# Recognition of a MIP18 family-like domain by a helical minibinder

A surface that mixes nonpolar side chains, carboxylates and exposed backbone poses a problem of compensation. A partner can gain by covering the nonpolar groups, but every polar group it strips of water needs a new bonding partner. The target here, a bacterial MIP18 family-like domain-containing protein, presented such a surface, assembled from loops and stretches of helix.

Target sequence: MLTEQLIFTALKHVIDPEIGINIVDLGLVYDVKLLDGGDVSIKMTMTTAGCPLHESIARGAEDAVRQLEGVSGVKVDLVWDPPWTPDRISDWAKKQLGWK

The starting design was a minibinder of 94 residues: SMLSNLRTFRRLYRRYRRRLNREQRRQVRDFFYNFGVNPDEDVPEDAGRHFSMRPLRLSLLLIVRWLQQAARDDPRLRDFYRDLFRLYRRVRAQ

Backbone model:
């Protein structure tokens, strides 16, 4: 059964290629909404120094969620507010970065 | 070298710290603490001895991305971003 939890799990397969850590553990995914009928809305942010990476990452998020059974449509919105900060990085990802 | 890079980053932080708000200073200070450095003190000669350059490079990339975004909203941060990005490029090339 399609759930928001399954959507987050799918998004953990999307990797920032420069960092090597998935976008959920980096804290880049701000919101996931599963609507009646299987439409999915994702709000995520851009933290890339160059433009080409954000298109690739956003497409990867769309593709990963579209592969889930029961998904009708996927919309990925790139947002700037609230500003991303390092506090959004999960404890697991902090360890991968050598932080504490 | 790791020591040289940490010393350069500390100099940049001290140069620009007055342009940071309280939360931004905390974020940068936490970065230093992750590498065993107190940015208010001289970098110890043995700082970073147990780290490879990869953790430093990735951590600098994240801070640079964070500052780039913050500098869009606060022009006073543009010089810090520029100088730190220059350090990141040097670390990446090593």
């Amino acid at each position: 059964m399609l759930t928001e939890q399954l959507i987050f799990t799918a998004l953990k397969h999307v990797i920032d290629p420069e960092i090597g850590i998935n976008i959920v553990d980096l804290g880049l995914v701000y919101d996931v909404k599963l609507l009646d009928g299987g439409d999915v809305s994702i709000k995520m942010t851009m933290t890339t120094a160059g433009c080409p990476l954000h298109e690739s990452i956003a497409r990867g998020a769309e593709d990963a969620v579209r592969q889930l059974e029961g998904v009708s449509g996927v919309k990925v919105d790139l947002v700037w507010d609230p500003p991303w900060t390092p506090d959004r990085i999960s404890d697991w990802a902090k360890k991968q970065l050598g932080w504490k | 070298s790791m020591l040289s890079n940490l010393r350069t980053f500390r100099r940049l932080y001290r140069r620009y710290r007055r342009r940071l708000n309280r939360e931004q200073r905390r974020q940068v200070r936490d970065f230093f603490y992750n590498f065993g450095v107190n940015p208010d003190e001289d970098v110890p000669e043995d700082a970073g001895r147990h780290f490879s350059m990869r953790p430093l490079r990735l951590s600098l990339l994240l801070i640079v991305r964070w500052l780039q975004q913050a500098a869009r909203d606060d022009p006073r941060l543009r010089d810090f971003y520029r100088d730190l990005f220059r350090l990141y490029r040097r670390v990446r090339a090593q």

All structures and changes in binding described here were computed with a predictive model, and none was measured in the laboratory. Each step introduced one or two mutations into the parent, meaning the best binder design up to that point, and was judged against it.

## Step 1: Trp66Gln

The predicted effect of Trp66Gln was to weaken binding greatly. In the parent, Trp66 on the binder's third helix lay against target Trp84, Thr85 and Pro86, whereas the variant could not be placed on the target with confidence. Glutamine is smaller and more polar than tryptophan and probably could not replace the broad face of the indole. The parent was retained.

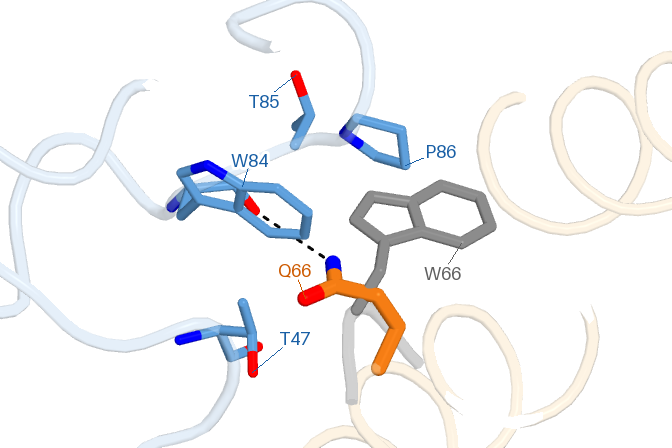
Trp66Gln, with the old side chain in gray, the new one in orange, and target Thr47, Trp84, Thr85 and Pro86 in blue. The close-ups each come from a single predicted structure, whose polar contacts are dashed; some don't hold up in repeat predictions, and the text doesn't count them.

## Step 2: Arg65His

Modelled engagement of the target by the Arg65His variant waned. Binder Arg65, on helix 3, had formed salt bridges with target Asp16 and Glu18, hydrogen-bonded to the Thr47 backbone and rested against Thr47 and Thr48. No reliable binding geometry emerged for the variant. Histidine, shorter and mostly neutral, was presumably unable to span the two carboxylates, and arginine was kept.

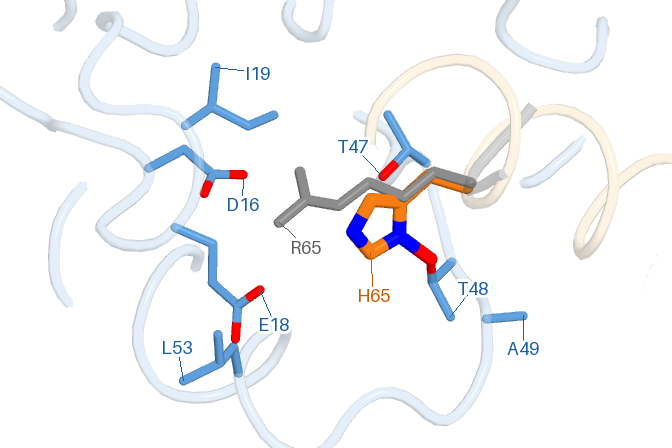
Arg65His beside target Asp16, Glu18, Ile19, Thr47 and Thr48.

## Step 3: Asn34Glu and Gln69Glu

In the model, Asn34Glu with Gln69Glu appeared to leave the design far worse at binding. Asn34, on binder helix 2, had contacted target Trp99 and hydrogen-bonded to the Lys100 backbone, while Gln69, on helix 3, had bonded to the backbone of target Met46 and Trp84. The variant's placement was uncertain. Turning amides into carboxylates removes hydrogen-bond donors and adds charge that is costly to bury, a plausible problem at either position. Both mutations were discarded.

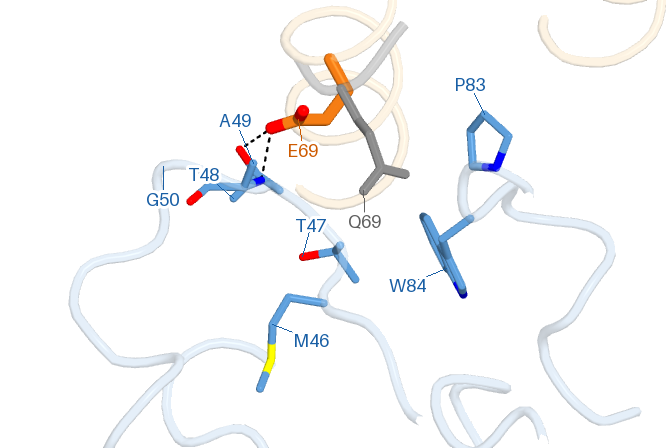
Gln69Glu among target Met46, Thr47, Thr48, Ala49 and Trp84.

## Step 4: Leu62Tyr

What Leu62Tyr did to predicted binding was weaken it sharply. Leu62 had projected from binder helix 3 into a nonpolar cluster formed by target Ile19, Trp84, Leu97 and Trp99. With tyrosine, the model found no convincing complex, suggesting that the hollow had little room for a rigid ring tipped with a hydroxyl. Leucine stayed.

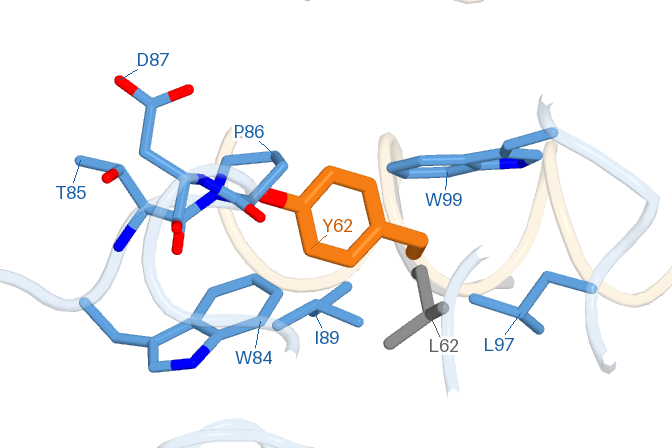
Leu62Tyr, with the variant superimposed on the parent's pose, near target Trp84, Ile89, Leu97 and Trp99.

## Step 5: Arg26Lys and Phe51Asn

Computed engagement by the variant carrying Arg26Lys and Phe51Asn intensified greatly. Lys26, on binder helix 2, preserved arginine's salt bridge to target Asp87. Asn51, in a binder loop, only grazed target Gly98, as phenylalanine had. Elsewhere, binder Gln68 and Gln69 gained hydrogen bonds to target Thr48, and Gln69 settled against that residue while releasing the Met46 backbone. Binder Gln27 lost its contact with target Pro86.

These shifts suggested a small adjustment of fit, but they did not clearly explain so large a gain, and neither mutation could be credited alone. The double mutant became the parent.

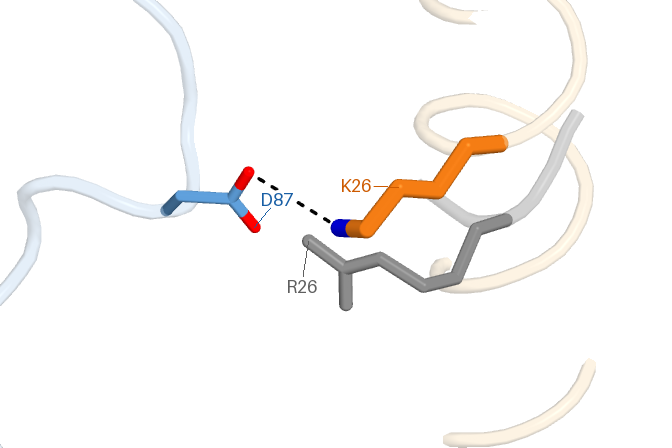
Arg26Lys opposite target Asp87.

## Step 6: Leu58Trp and Leu62His

Leu58Trp with Leu62His appeared to make a much poorer binder in the model. Both helix 3 leucines had covered target Ile19 and Leu97, and Leu62 in this parent also met target Trp84 and Ile89. The variant had no well-defined bound position. Crowding by the indole, burial of the polar imidazole, or both may have spoiled the fit, and the pair was dropped.

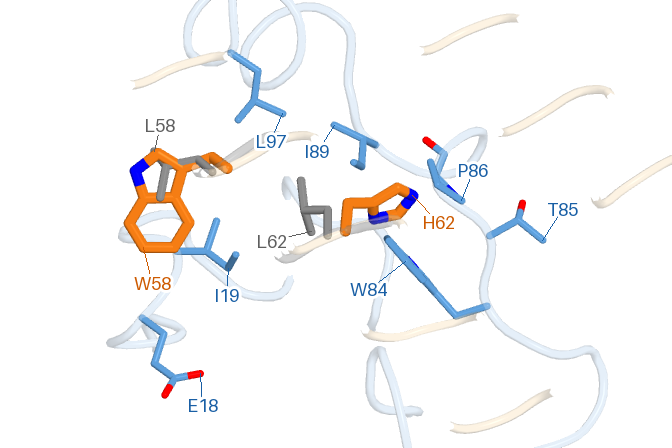
Leu58Trp and Leu62His, with the variant laid onto the parent's pose, near target Ile19, Trp84, Ile89 and Leu97.

## Step 7: Gln27Ile

The effect of Gln27Ile was to weaken predicted binding severely. Gln27, on binder helix 2, had touched target Thr85 and hydrogen-bonded to Asp87, whereas isoleucine leaned on Pro86. Binder Leu62 gained contact with target Trp99, but binder Lys26 lost its salt bridge to Asp87. Target Thr48 also lost its contact with binder Arg65 and its hydrogen bond to Gln69. The new nonpolar contacts apparently did not repay these losses, and glutamine was retained.

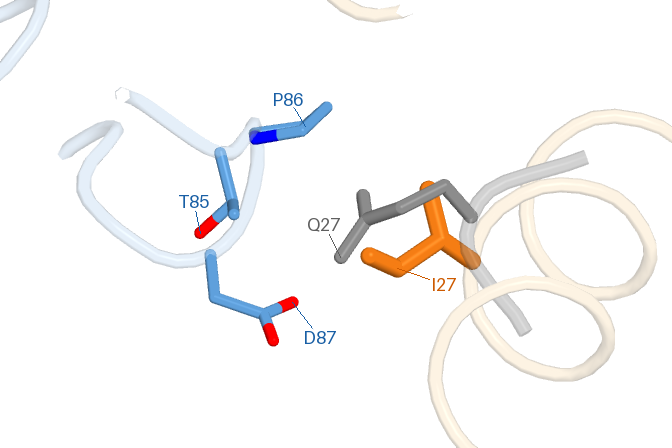
Gln27Ile alongside target Thr85, Pro86 and Asp87.

## Step 8: Arg72Glu

Predicted engagement by the Arg72Glu variant fell steeply. Arg72, on binder helix 3, had merely brushed target Ala49 and Gly50, and glutamate made no lasting contact. Binder Gln69 lost its hold on target Thr48 and the Ala49 backbone, although binder Gln27 and Leu62 gained contacts with target Pro86 and Trp99, respectively. Reversing the charge near a site rich in carboxylates may have unsettled this part of the helix. The parent stood.

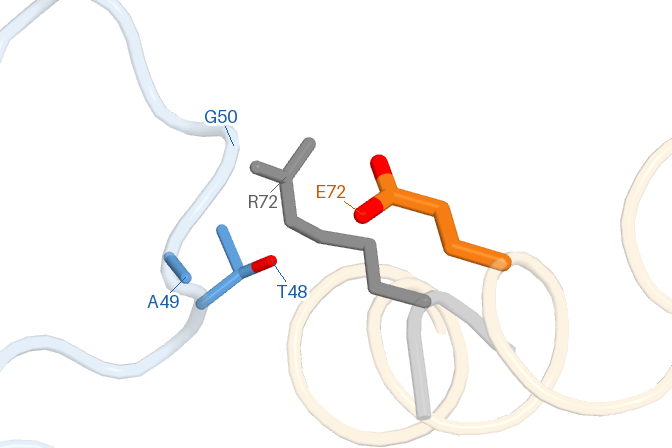
Arg72Glu near target Thr48, Ala49 and Gly50.

## Step 9: Gln69Leu

In the model, Gln69Leu appeared to leave the design worse at binding. Binder Gln69 had lain against target Thr48 and hydrogen-bonded to it and to the Ala49 backbone. Leucine fitted against target Thr47 and Thr48 but could supply neither bond. This polar loop seemed better served by a neutral amide than by hydrocarbon of similar size, and glutamine remained.

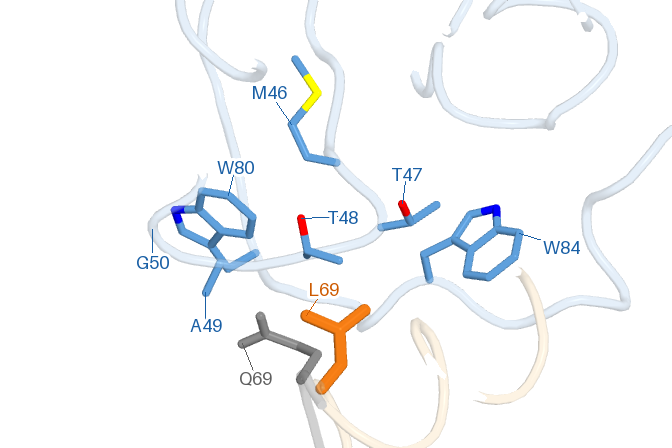
Gln69Leu among target Met46, Thr47, Thr48, Ala49 and Trp84.

## Step 10: Arg65Glu

What Arg65Glu did to computed binding was weaken it drastically. In this parent, binder Arg65 bridged target Asp16 and Glu18 and lay along Ile19, Thr47 and Thr48. The variant yielded no trustworthy complex, probably because glutamate turned attraction into repulsion. Together with the histidine result, this pointed to a need for a long, cationic side chain, and arginine was again kept.

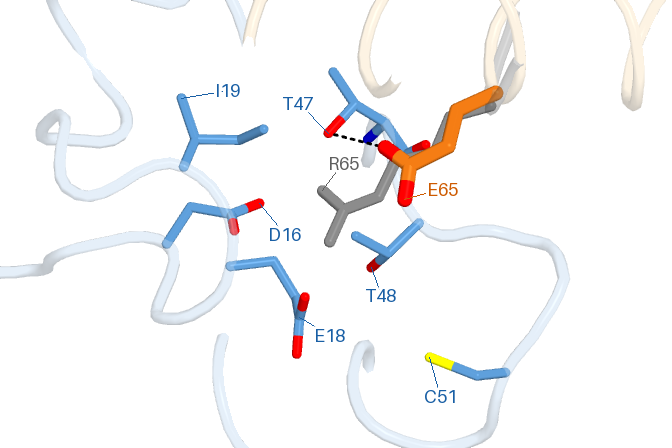
Arg65Glu beside target Asp16, Glu18, Ile19, Thr47 and Thr48.

## Step 11: Pro55Gln

Modelled engagement by the Pro55Gln variant intensified greatly. Pro55, on binder helix 3, had scarcely reached target Leu97. Glutamine rested against that leucine and hydrogen-bonded to the backbone of target Gln96. Binder Leu62 added contact with target Trp99, while binder Gln69 exchanged target Thr48 and Ala49 for a bond to the Trp84 backbone.

The longer side chain probably helped by offering both packing surface and a terminal amide, and removing proline may also have eased the helix. This variant became the parent.

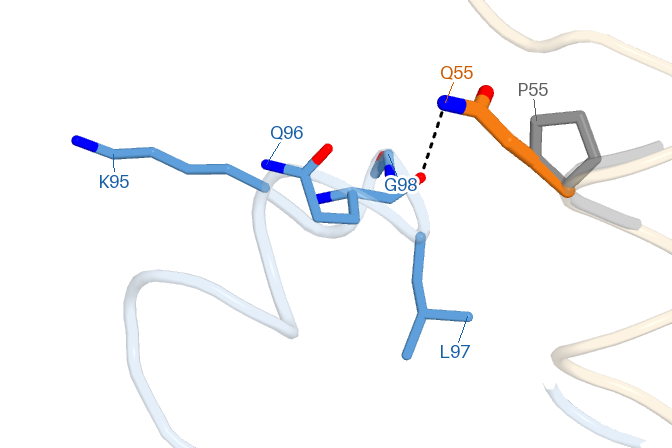
Pro55Gln next to target Lys95, Gln96, Leu97 and Gly98.

## Step 12: Asp73Arg

Asp73Arg appeared to leave the design about as good at binding in the model as before. Asp73, on binder helix 3, had made no persistent contact, whereas arginine reached target Pro83. Such a peripheral contact may have been too exposed to contribute much. The mutation was not carried forward.

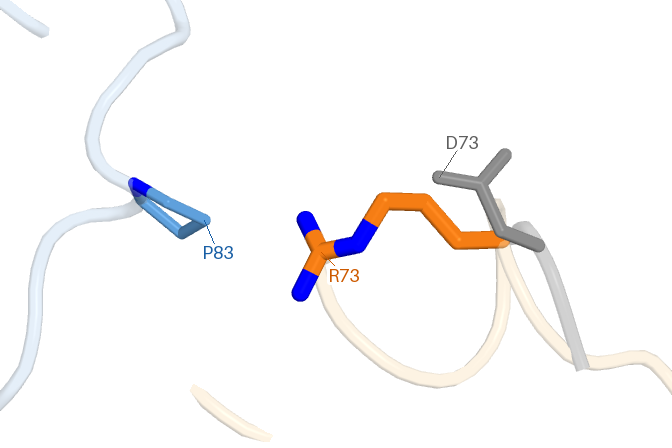
Asp73Arg near target Pro83.

## Step 13: Phe35Arg

The expected effect of Phe35Arg was to weaken binding. Phe35, on binder helix 2, had made only glancing contact with target Trp99, and arginine likewise skimmed Leu97 and Trp99. However, binder Ser59 and Leu62 both ceased to pack against that tryptophan. The phenyl ring may therefore have acted indirectly, by supporting its neighbours. It was retained.

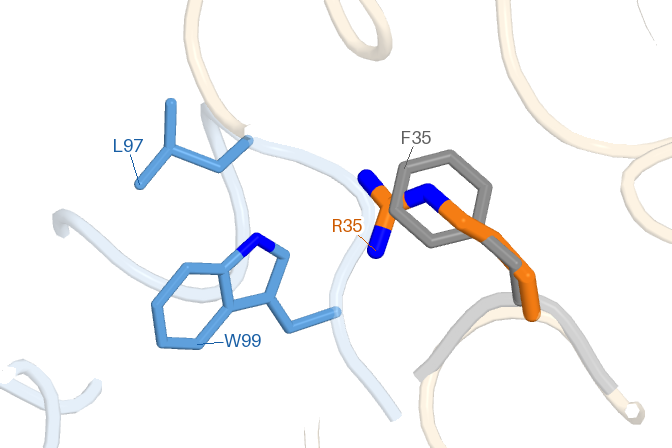
Phe35Arg beside target Leu97 and Trp99.

## Step 14: Phe35Leu

Predicted engagement by the Phe35Leu variant waned sharply. Leucine did not sustain even phenylalanine's light contact with target Trp99. Binder Phe31 came to lie against target Pro86 and Trp99, and binder Gln55 gained contact with target Gly98 but lost its bond to the Gln96 backbone. Since both leucine and arginine fell short, the ring's size and shape probably mattered beyond its nonpolar character. The parent was unchanged.

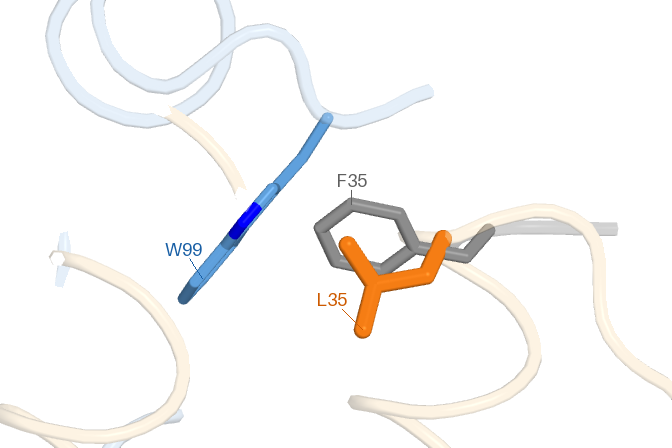
Phe35Leu beside target Trp99.

## Step 15: Ala70Gln and Asp73Arg

In the model, Ala70Gln with Asp73Arg appeared to leave binding little better or worse. Neither of these helix 3 positions had been in steady contact with the target. Binder Gln70 now grazed target Pro83, while binder Arg73 lay against that proline, hydrogen-bonded to the target's Trp80 backbone and formed a salt bridge with Asp81. Binder Gln69 switched its backbone partner from target Trp84 to Met46.

The cost of desolvating and ordering flexible side chains may have offset the added contacts. Neither mutation was adopted.

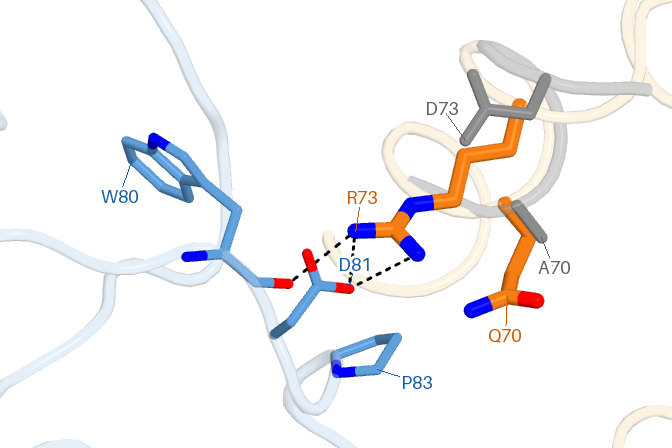
Ala70Gln and Asp73Arg near target Trp80, Asp81 and Pro83.

## Step 16: Gln55Ala

What Gln55Ala did to predicted binding was weaken it greatly. Alanine lost glutamine's bond to the backbone of target Gln96 and hardly reached Leu97. Binder Arg65 gained packing against target Glu18, and binder Gln69 returned from target Trp84 to Thr48. Alanine suits helices well, so the earlier gain at this position probably owed more to glutamine's side chain than to the removal of proline. Glutamine stayed.

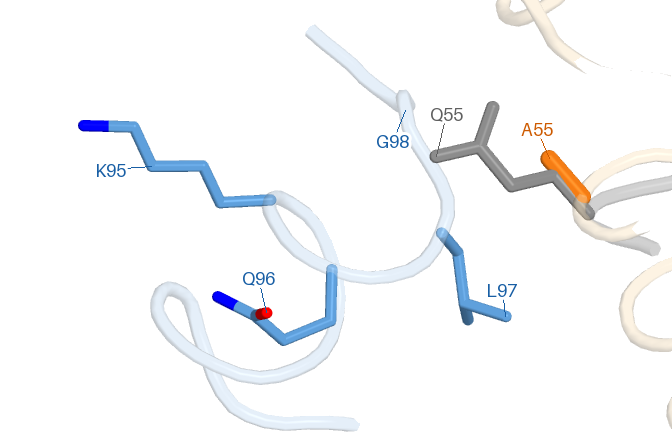
Gln55Ala next to target Lys95, Gln96, Leu97 and Gly98.

## Step 17: Gln27His and Ile63Leu

Computed engagement by the variant carrying Gln27His and Ile63Leu persisted essentially unchanged. Binder His27 traded glutamine's hydrogen bond to target Asp87 for contact with Thr85 and Pro86. On helix 3, Leu63 lost isoleucine's faint contact with target Pro86, and binder Arg65 lost a hydrogen bond to target Thr47.

Unlike Gln27Ile, this variant preserved the salt bridge from binder Lys26 to target Asp87. That might explain the tolerance, although the two mutations were not tested separately. The parent was retained.

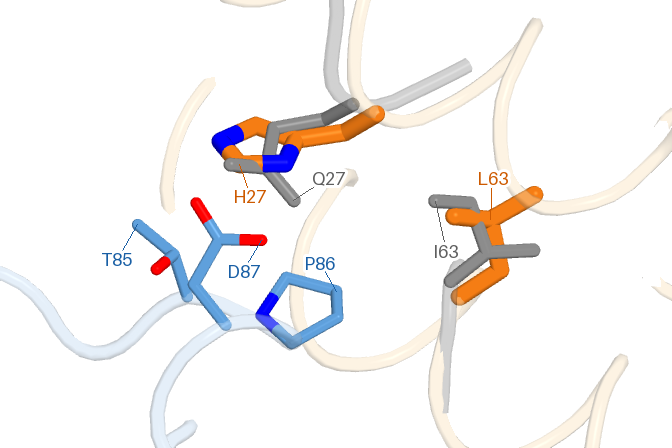
Gln27His and Ile63Leu alongside target Thr85, Pro86 and Asp87.

## The resulting design

The best design overall was the variant from step 11, which carried Arg26Lys, Phe51Asn and Pro55Gln. It was predicted to bind far better than the starting design, and its interface was modelled with confidence. In this complex, binder Asn51 also hydrogen-bonded to the backbone of target Gly98.

Final sequence: SMLSNLRTFRRLYRRYRRRLNREQRKQVRDFFYNFGVNPDEDVPEDAGRHNSMRQLRLSLLLIVRWLQQAARDDPRLRDFYRDLFRLYRRVRAQ

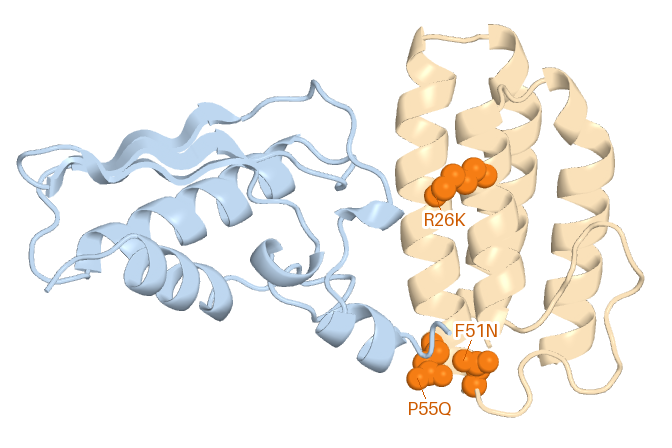
The whole final complex, with the target in pale blue, the binder in pale orange and the side chains that differ from the start as orange spheres.

## What the target asked of a binder

The predictions favored a nonpolar centre on binder helix 3, with leucines at positions 58 and 62 over the target's patch around Ile19 and Leu97, and tryptophan at 66 across target Trp84, Thr85 and Pro86. Beside this centre they favored positive charge, with arginine at 65 for target Asp16 and Glu18 and a cation at 26 for target Asp87. Glutamines at binder positions 55 and 69 suited the exposed target backbone. Position 27 was best kept polar, as glutamine or, in combination with Ile63Leu, histidine. Lys26 and Asn51 were supported as a pair.

The predictions disfavored bulky or polar rings in the leucine pair, a smaller polar residue at 66, and aliphatic replacements for the interface glutamines. They also disfavored new carboxylates at 65, at 72, or at 34 and 69 together. Binder Phe35 and Arg72 were worth preserving despite their slight direct contact, whereas added contacts from positions 70 and 73 brought no evident gain in predicted binding.